The binder covers a surface where the two ends of the target's chain lie close together, alongside a loop and the start of a strand. The target is a host attachment protein from Thiothrix, possibly a single domain of it, and the binder is a 66-residue minibinder that meets it with two helices.

Target sequence: MTIWIVVANATLARFFSAAPLNANAALIELEDKVHPSSRLHGRDLETDSPSRVFDSQGSGRHAVEPPTDIKEQQAEVFALELSNYLEDMRNANRYDKLYVMASPHFLGLLRGHFRQGVTDLLAETVDKDLTRHSVEEIRAHLPDFM

Starting binder: DNEERYKIAKRIMAPLKAQIDIVVKQGQEAKKKGDAAKKEQKELKKELQFLYKLYEFYKAIAAALQ

Co-folded model of the target and the binder:
Amino acid sequence: MTIWIVVANATLARFFSAAPLNANAALIELEDKVHPSSRLHGRDLETDSPSRVFDSQGSGRHAVEPPTDIKEQQAEVFALELSNYLEDMRNANRYDKLYVMASPHFLGLLRGHFRQGVTDLLAETVDKDLTRHSVEEIRAHLPDFM
Amino acid sequence: DNEERYKIAKRIMAPLKAQIDIVVKQGQEAKKKGDAAKKEQKELKKELQFLYKLYEFYKAIAAALQ
């Protein structure tokens, strides 16, 4: 039985495996999945240049809107990317059981993209962004019986 | 012949996984009861250990026959 734990937010995913019979065994960290835009070299993720807003024609056309729509769009893209990765790894028999930890919002985006095969292997979710937590703290949010 | 043995191993693994999931849920409920259910937790861990050993046995057979 191969158990995977995914700890994710809109920009980072951490992957772990667990020993199913030993609640005190440390999780083994596998590989980080970083949001594509944060992996890019030389690409401008955002140009945070404070821009003066001009409301008149011919002088205000270059106002830059806040990046809220872009951040949500990027979160959606990352959720889809992680979802596809989990489907591919399920098809490759890389895990038999899945635990996911993410903020309520990002977890909703993830689960919205899960295919039924991934959903069938999803044992439990934790509605917290634990990406900045130690392996030990992450383990403490998992049940003793897995 | 090996194809048939592979199919039999996979067929056995499915109900084992279902039983593992049941015992896991029973253990989680017993854990919520705390010390009052310590004996039940220990017994469920033993049952789960046996089911995982059996599942891994058939998984290894299926992998060797693939």

At the outset, the binder's first helix lies against target residues Pro143 to Met146 and also reaches Met1 and Lys97. Its second helix crosses the target from Phe145, past the loop residues Pro20 and Leu21, to Met1, Thr2 and Asp96.

All structures and effects here come from comparing computer predictions of the complex, and none is measured. Each candidate is made from and judged against the reference, the best design so far, which is initially the starting binder.

## Candidate 1: Q41H

Q41H is predicted to destabilize the complex greatly. In the reference, Gln41 on the binder's second helix rests against target Phe145; with histidine there, the model cannot place the binder reliably. A rigid imidazole ring may fit beside the phenyl ring less easily than a flexible glutamine does. The mutation is dropped.

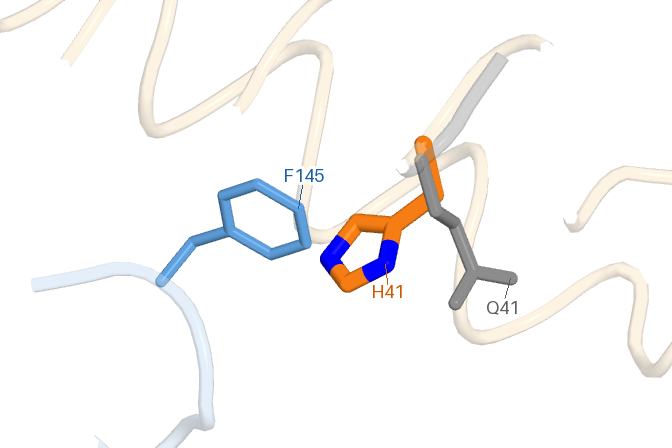
Q41H beside target Phe145, overlaid on the reference pose, with the old side chain in gray, the new one in orange and the target in blue. Only one of the repeated predictions is pictured each time, with dashes for its possible hydrogen bonds; the discussion ignores those that don't recur across predictions.

## Candidate 2: L48W

With L48W, predicted affinity is far lower. Binder Leu48, on the second helix, makes a hydrophobic contact with target Leu21, whereas the tryptophan variant has no dependable binding mode. The indole is also hydrophobic, so its much greater bulk is the likelier problem. Leu48 stays.

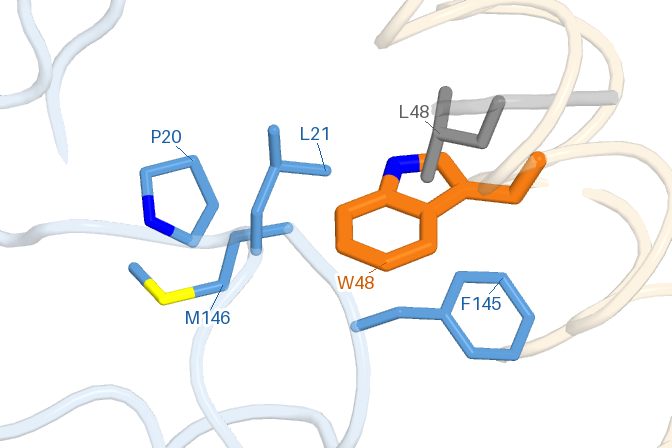
L48W with target Pro20, Leu21, Phe145 and Met146.

## Candidate 3: K17N+L44V+K59M

K17N+L44V+K59M is predicted to impair binding. Binder Lys59 forms a hydrogen bond with target Thr2 and a salt bridge with Asp96, while the uncharged methionine only grazes Met1 and Asp96. Binder position 17 has little contact before or after. Val44 keeps the leucine's contact with target Phe145, though neighbouring binder Lys45 loses its own. The missing polar bonds are a plausible cause, but the three mutations are not separated, and none is kept.

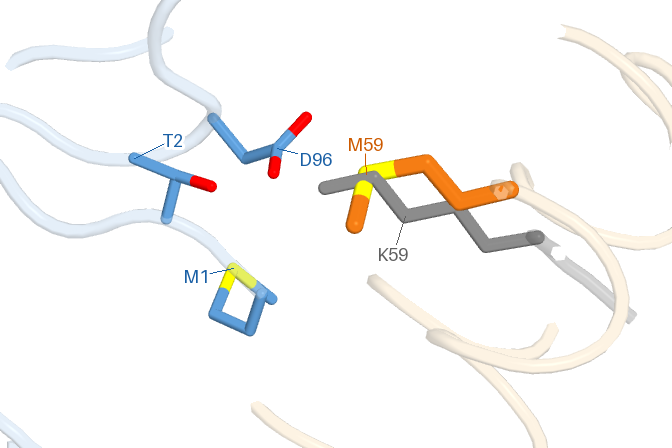
K59M with target Met1, Thr2 and Asp96.

## Candidate 4: Q49V

Q49V leaves predicted affinity essentially unchanged. Glutamine and valine both lie against target Leu21 from this spot on the second helix, which suggests that the contact does not need the amide group. With nothing gained, the reference keeps Gln49.

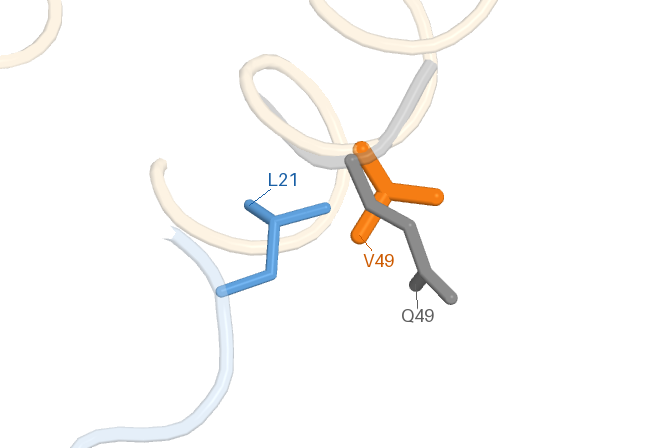
Q49V next to target Leu21.

## Candidate 5: G27Y

By the model, the G27Y variant is far less likely to bind. Gly27, on the binder's first helix, just brushes target Phe145, and the tyrosine version finds no convincing position on the target. Glycine has no side chain, so a large ring here may take up room that Phe145 needs. Glycine is retained.

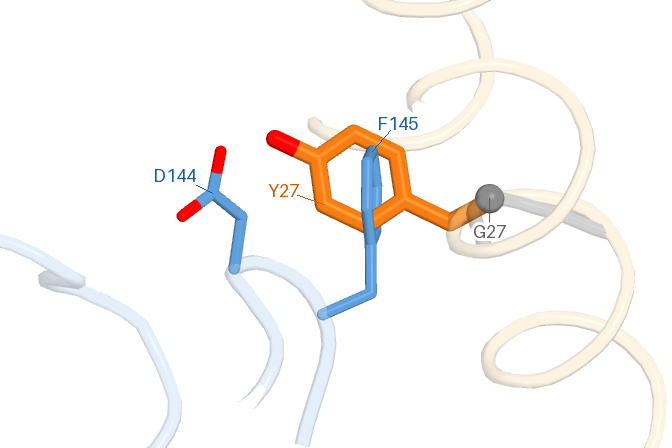
G27Y overlaid on the reference pose, with target Asp144 and Phe145.

## Candidate 6: Q28N+Y52F+Y55F

Predicted affinity falls steeply with Q28N+Y52F+Y55F. In the reference, binder Gln28 touches target Pro143 and hydrogen-bonds to the backbone of Phe145. Binder Tyr52 sits against target Met1, Pro20 and Leu21 and bonds to the backbone of Met146, while binder Tyr55 leans on Met1.

The variant's placement is too uncertain to show new contacts. Phenylalanine lacks the hydroxyl that Tyr52 can offer the target backbone, which is one possible explanation, but no single mutation can be blamed. The reference stands.

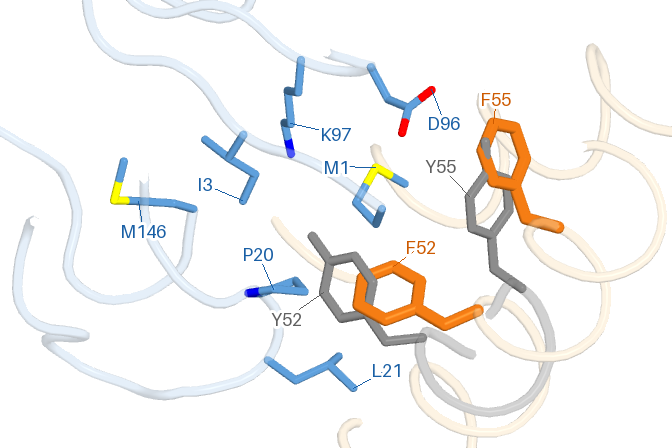
Y52F+Y55F among target Met1, Ile3, Pro20, Leu21, Asp96, Lys97 and Met146.

## Candidate 7: K45R+Q49G+Y55F

K45R+Q49G+Y55F is predicted to impair binding severely. The original residues, all on the second helix, touch target Phe145, Leu21 and Met1 respectively, and the variant yields no trustworthy complex. Glycine removes the side chain facing Leu21 and tends to loosen a helix, although the other two mutations may also contribute. This candidate is set aside.

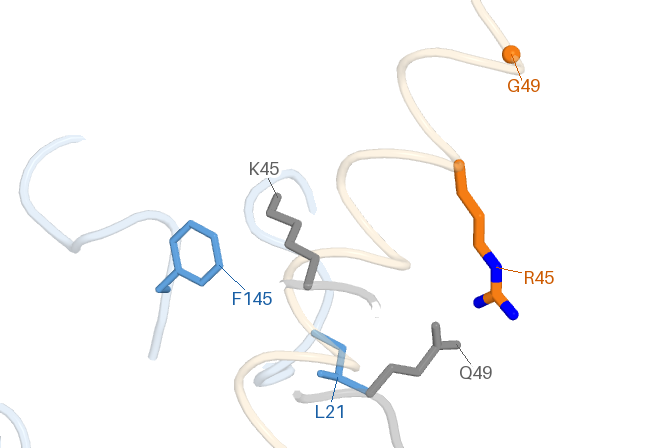
K45R+Q49G overlaid on the reference pose, with target Leu21 and Phe145.

## Candidate 8: Q28Y+Q41Y+Y52F

The model makes Q28Y+Q41Y+Y52F much less likely to bind and leaves its docking unresolved. Two binder glutamines that contact target Phe145 become bulky tyrosines, and position 52 loses the group that can bond to the backbone of target Met146. Crowding, lost hydrogen bonds or both could be responsible. The reference is unchanged.

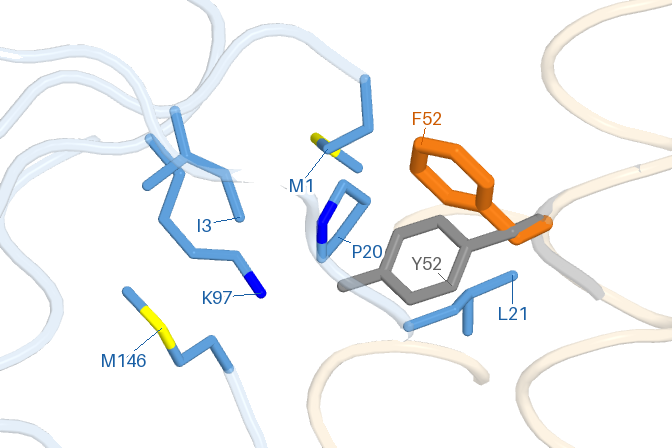
Y52F overlaid on the reference pose, with target Met1, Ile3, Pro20, Leu21, Lys97 and Met146.

## Candidate 9: I20E+L44W+E56V

A large destabilization of the complex is predicted for I20E+L44W+E56V. In the reference, binder Ile20 touches target Met1, binder Leu44 touches Phe145, and binder Glu56 hydrogen-bonds to the Met1 backbone. No reliable arrangement emerges for the variant, and each mutation is suspect: the first puts a charge at a hydrophobic contact, the second adds bulk, and the third removes a hydrogen-bond acceptor. All three are discarded.

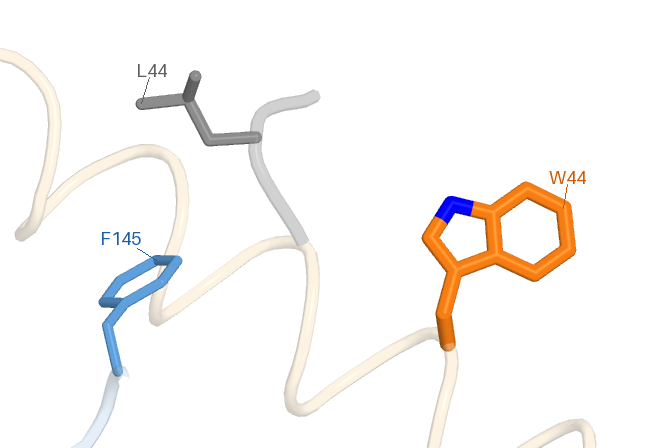
L44W overlaid on the reference pose, beside target Phe145.

## Candidate 10: E56I

E56I alone gives a far lower predicted affinity. Isoleucine's side chain cannot reproduce the hydrogen bond from binder Glu56 to the backbone of target Met1, and the model no longer settles on a bound position. This suggests that the start of the target chain needs a polar partner here, so the reference keeps its glutamate.

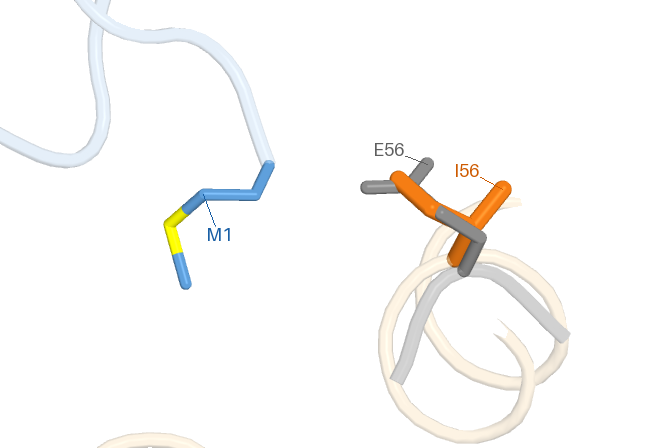
E56I overlaid on the reference pose, near target Met1.

## Candidate 11: K45I

K45I is predicted to destabilize the complex markedly. Binder Lys45 lies against target Phe145, a reminder that lysine has a long hydrocarbon stem as well as a charge. The isoleucine variant cannot be docked with any certainty, perhaps because a short side chain branched near the backbone lacks the reach to cover the ring. It is not carried forward.

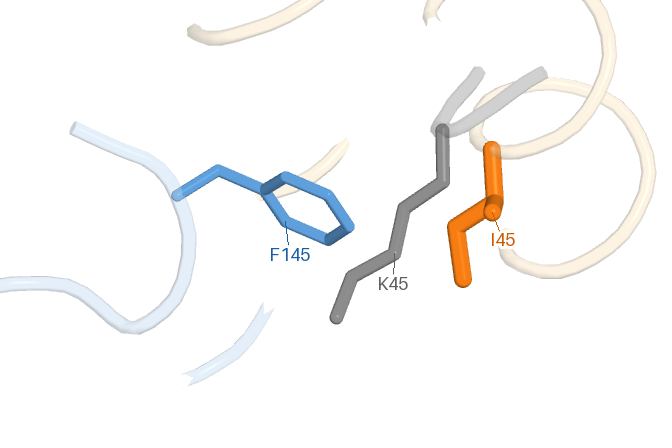
K45I beside target Phe145.

## Candidate 12: G27W

G27W sharply impairs predicted binding. The light contact between binder Gly27 and target Phe145 gives way to a complex the model cannot define. Tryptophan thus behaves like tyrosine, supporting the inference that there is no room for a large ring here. The starting binder remains the reference.

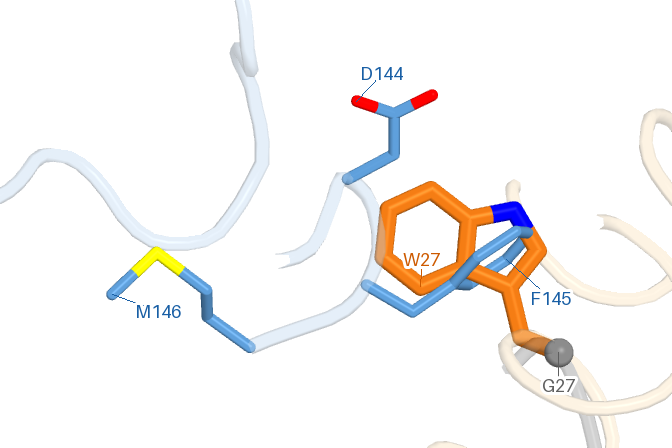
G27W overlaid on the reference pose, with target Asp144, Phe145 and Met146.

## Candidate 13: V24T+Y52I+K59S

With V24T+Y52I+K59S, the design is far less likely to bind, by the model, and its position is uncertain. Threonine adds a polar group where binder Val24 meets hydrophobic target Phe145 and Met146. Isoleucine removes both the ring and the hydroxyl of binder Tyr52. Serine cannot replace the salt bridge from binder Lys59 to target Asp96. Any of these could matter, and none is adopted.

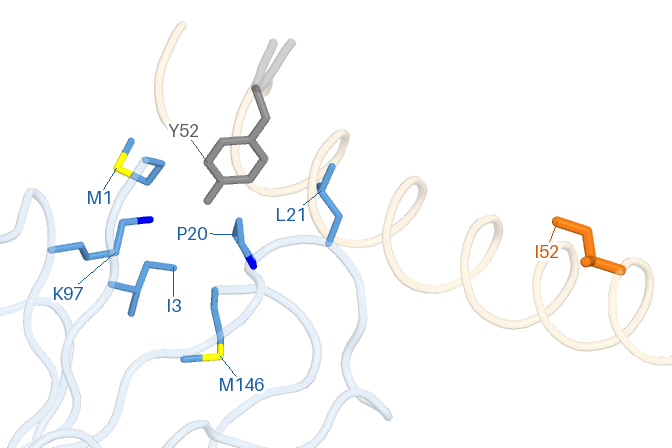
Y52I overlaid on the reference pose, with target Met1, Ile3, Pro20, Leu21, Lys97 and Met146.

## Candidate 14: K45W+Y55F+A63Y

K45W+Y55F+A63Y is predicted to stabilize the complex. Where binder Lys45 touches only target Phe145, tryptophan spreads across Ala23, Asp144 and Phe145. Binder Phe55 keeps the contact with target Met1 and adds Asp96. Near the end of the second helix, Ala63 has no steady partner, but tyrosine reaches target Asn93 and hydrogen-bonds to it. Binder Gln41, meanwhile, loses its contact with Phe145.

The broader coverage may explain the gain, and it fits the idea that position 45 needs reach more than charge. Credit still belongs to the set as a whole, which becomes the new reference.

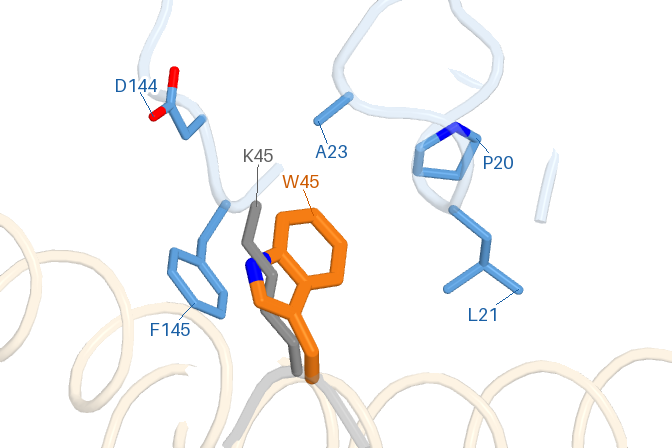
K45W with target Pro20, Leu21, Ala23, Asp144 and Phe145.

## Candidate 15: Q28N

Predicted affinity is higher with Q28N. Binder Asn28 preserves the glutamine's hydrogen bond to the backbone of target Phe145, and now rests on that residue instead of Pro143. An amide shorter by one carbon may make the same bond with a snugger fit. The mutation joins the reference.

Q28N is also part of candidate 6, whose poor result may therefore reflect Y52F or the different background. A mutation from an unfavorable combination can still be worth testing alone.

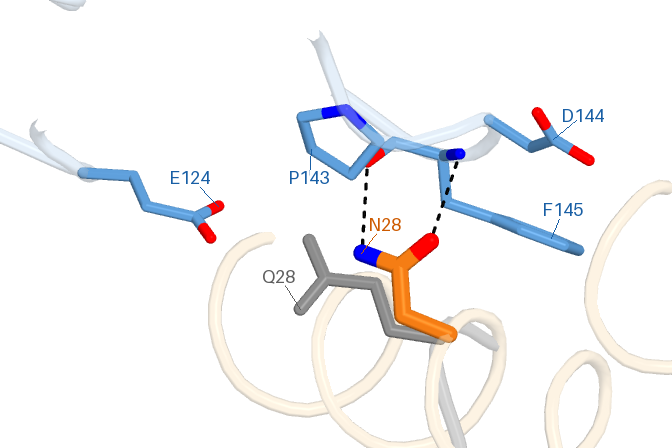
Q28N with target Glu124, Pro143, Asp144 and Phe145.

## Candidate 16: Q49A

Q49A is predicted to improve binding. Alanine still touches target Leu21, and binder Trp45 and Leu48 both gain contacts with it relative to the reference. A small, helix-favoring residue may let its neighbours close in on the loop. Valine, neutral in the starting background, is larger, while glycine, tried only in combination, offers neither a methyl group nor helix support. Ala49 is kept.

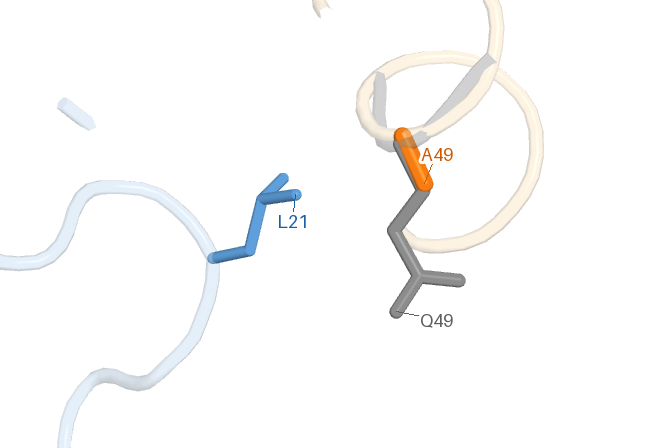
Q49A next to target Leu21.

## What the target wants

The best design overall is candidate 16, which carries Q28N+K45W+Q49A+Y55F+A63Y. Its predicted affinity is far higher than the starting binder's, and its interface is modelled with confidence.

Final binder: DNEERYKIAKRIMAPLKAQIDIVVKQGNEAKKKGDAAKKEQKELWKELAFLYKLFEFYKAIAYALQ

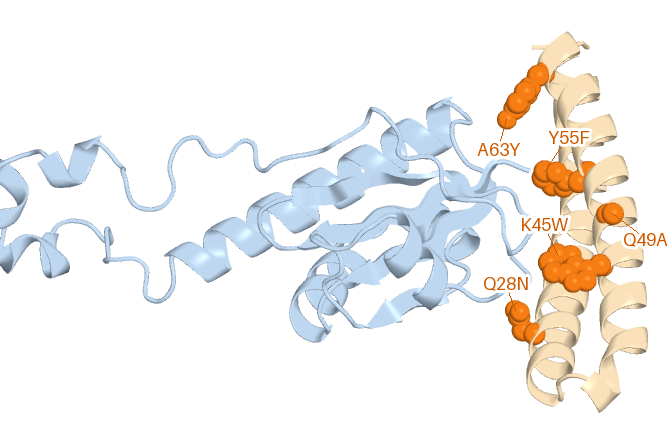
The final complex, with the target in pale blue, the binder in pale orange and the side chains that differ from the start as orange spheres.

Around target Phe145, the predictions favor hydrophobic cover from binder Val24, Leu44 and a far-reaching Trp45, with a short amide at 28 to bond to the backbone and glycine left at 27. Against target Leu21, they favor leucine at binder position 48 and a small alanine at 49.

Near target Met1, the preferred design has aromatic rings at 52 and 55, with binder Tyr52 also bonding to target Lys97 and the Met146 backbone. Binder Tyr63 rests on target Asn93, though their hydrogen bond is absent from the final model. Polar links from binder to target complete the interface: Asp21 to Lys97, Lys31 to Asp144, Lys59 to Thr2 and Asp96, and Glu56 to the Met1 backbone, despite the like charge of nearby Asp96.

The single mutations argue against large rings at binder position 27, histidine at 41, tryptophan at 48, and isoleucine at 45 or 56. The predictions also disfavor replacing Tyr52 or Lys59, although that evidence comes only from combined mutations.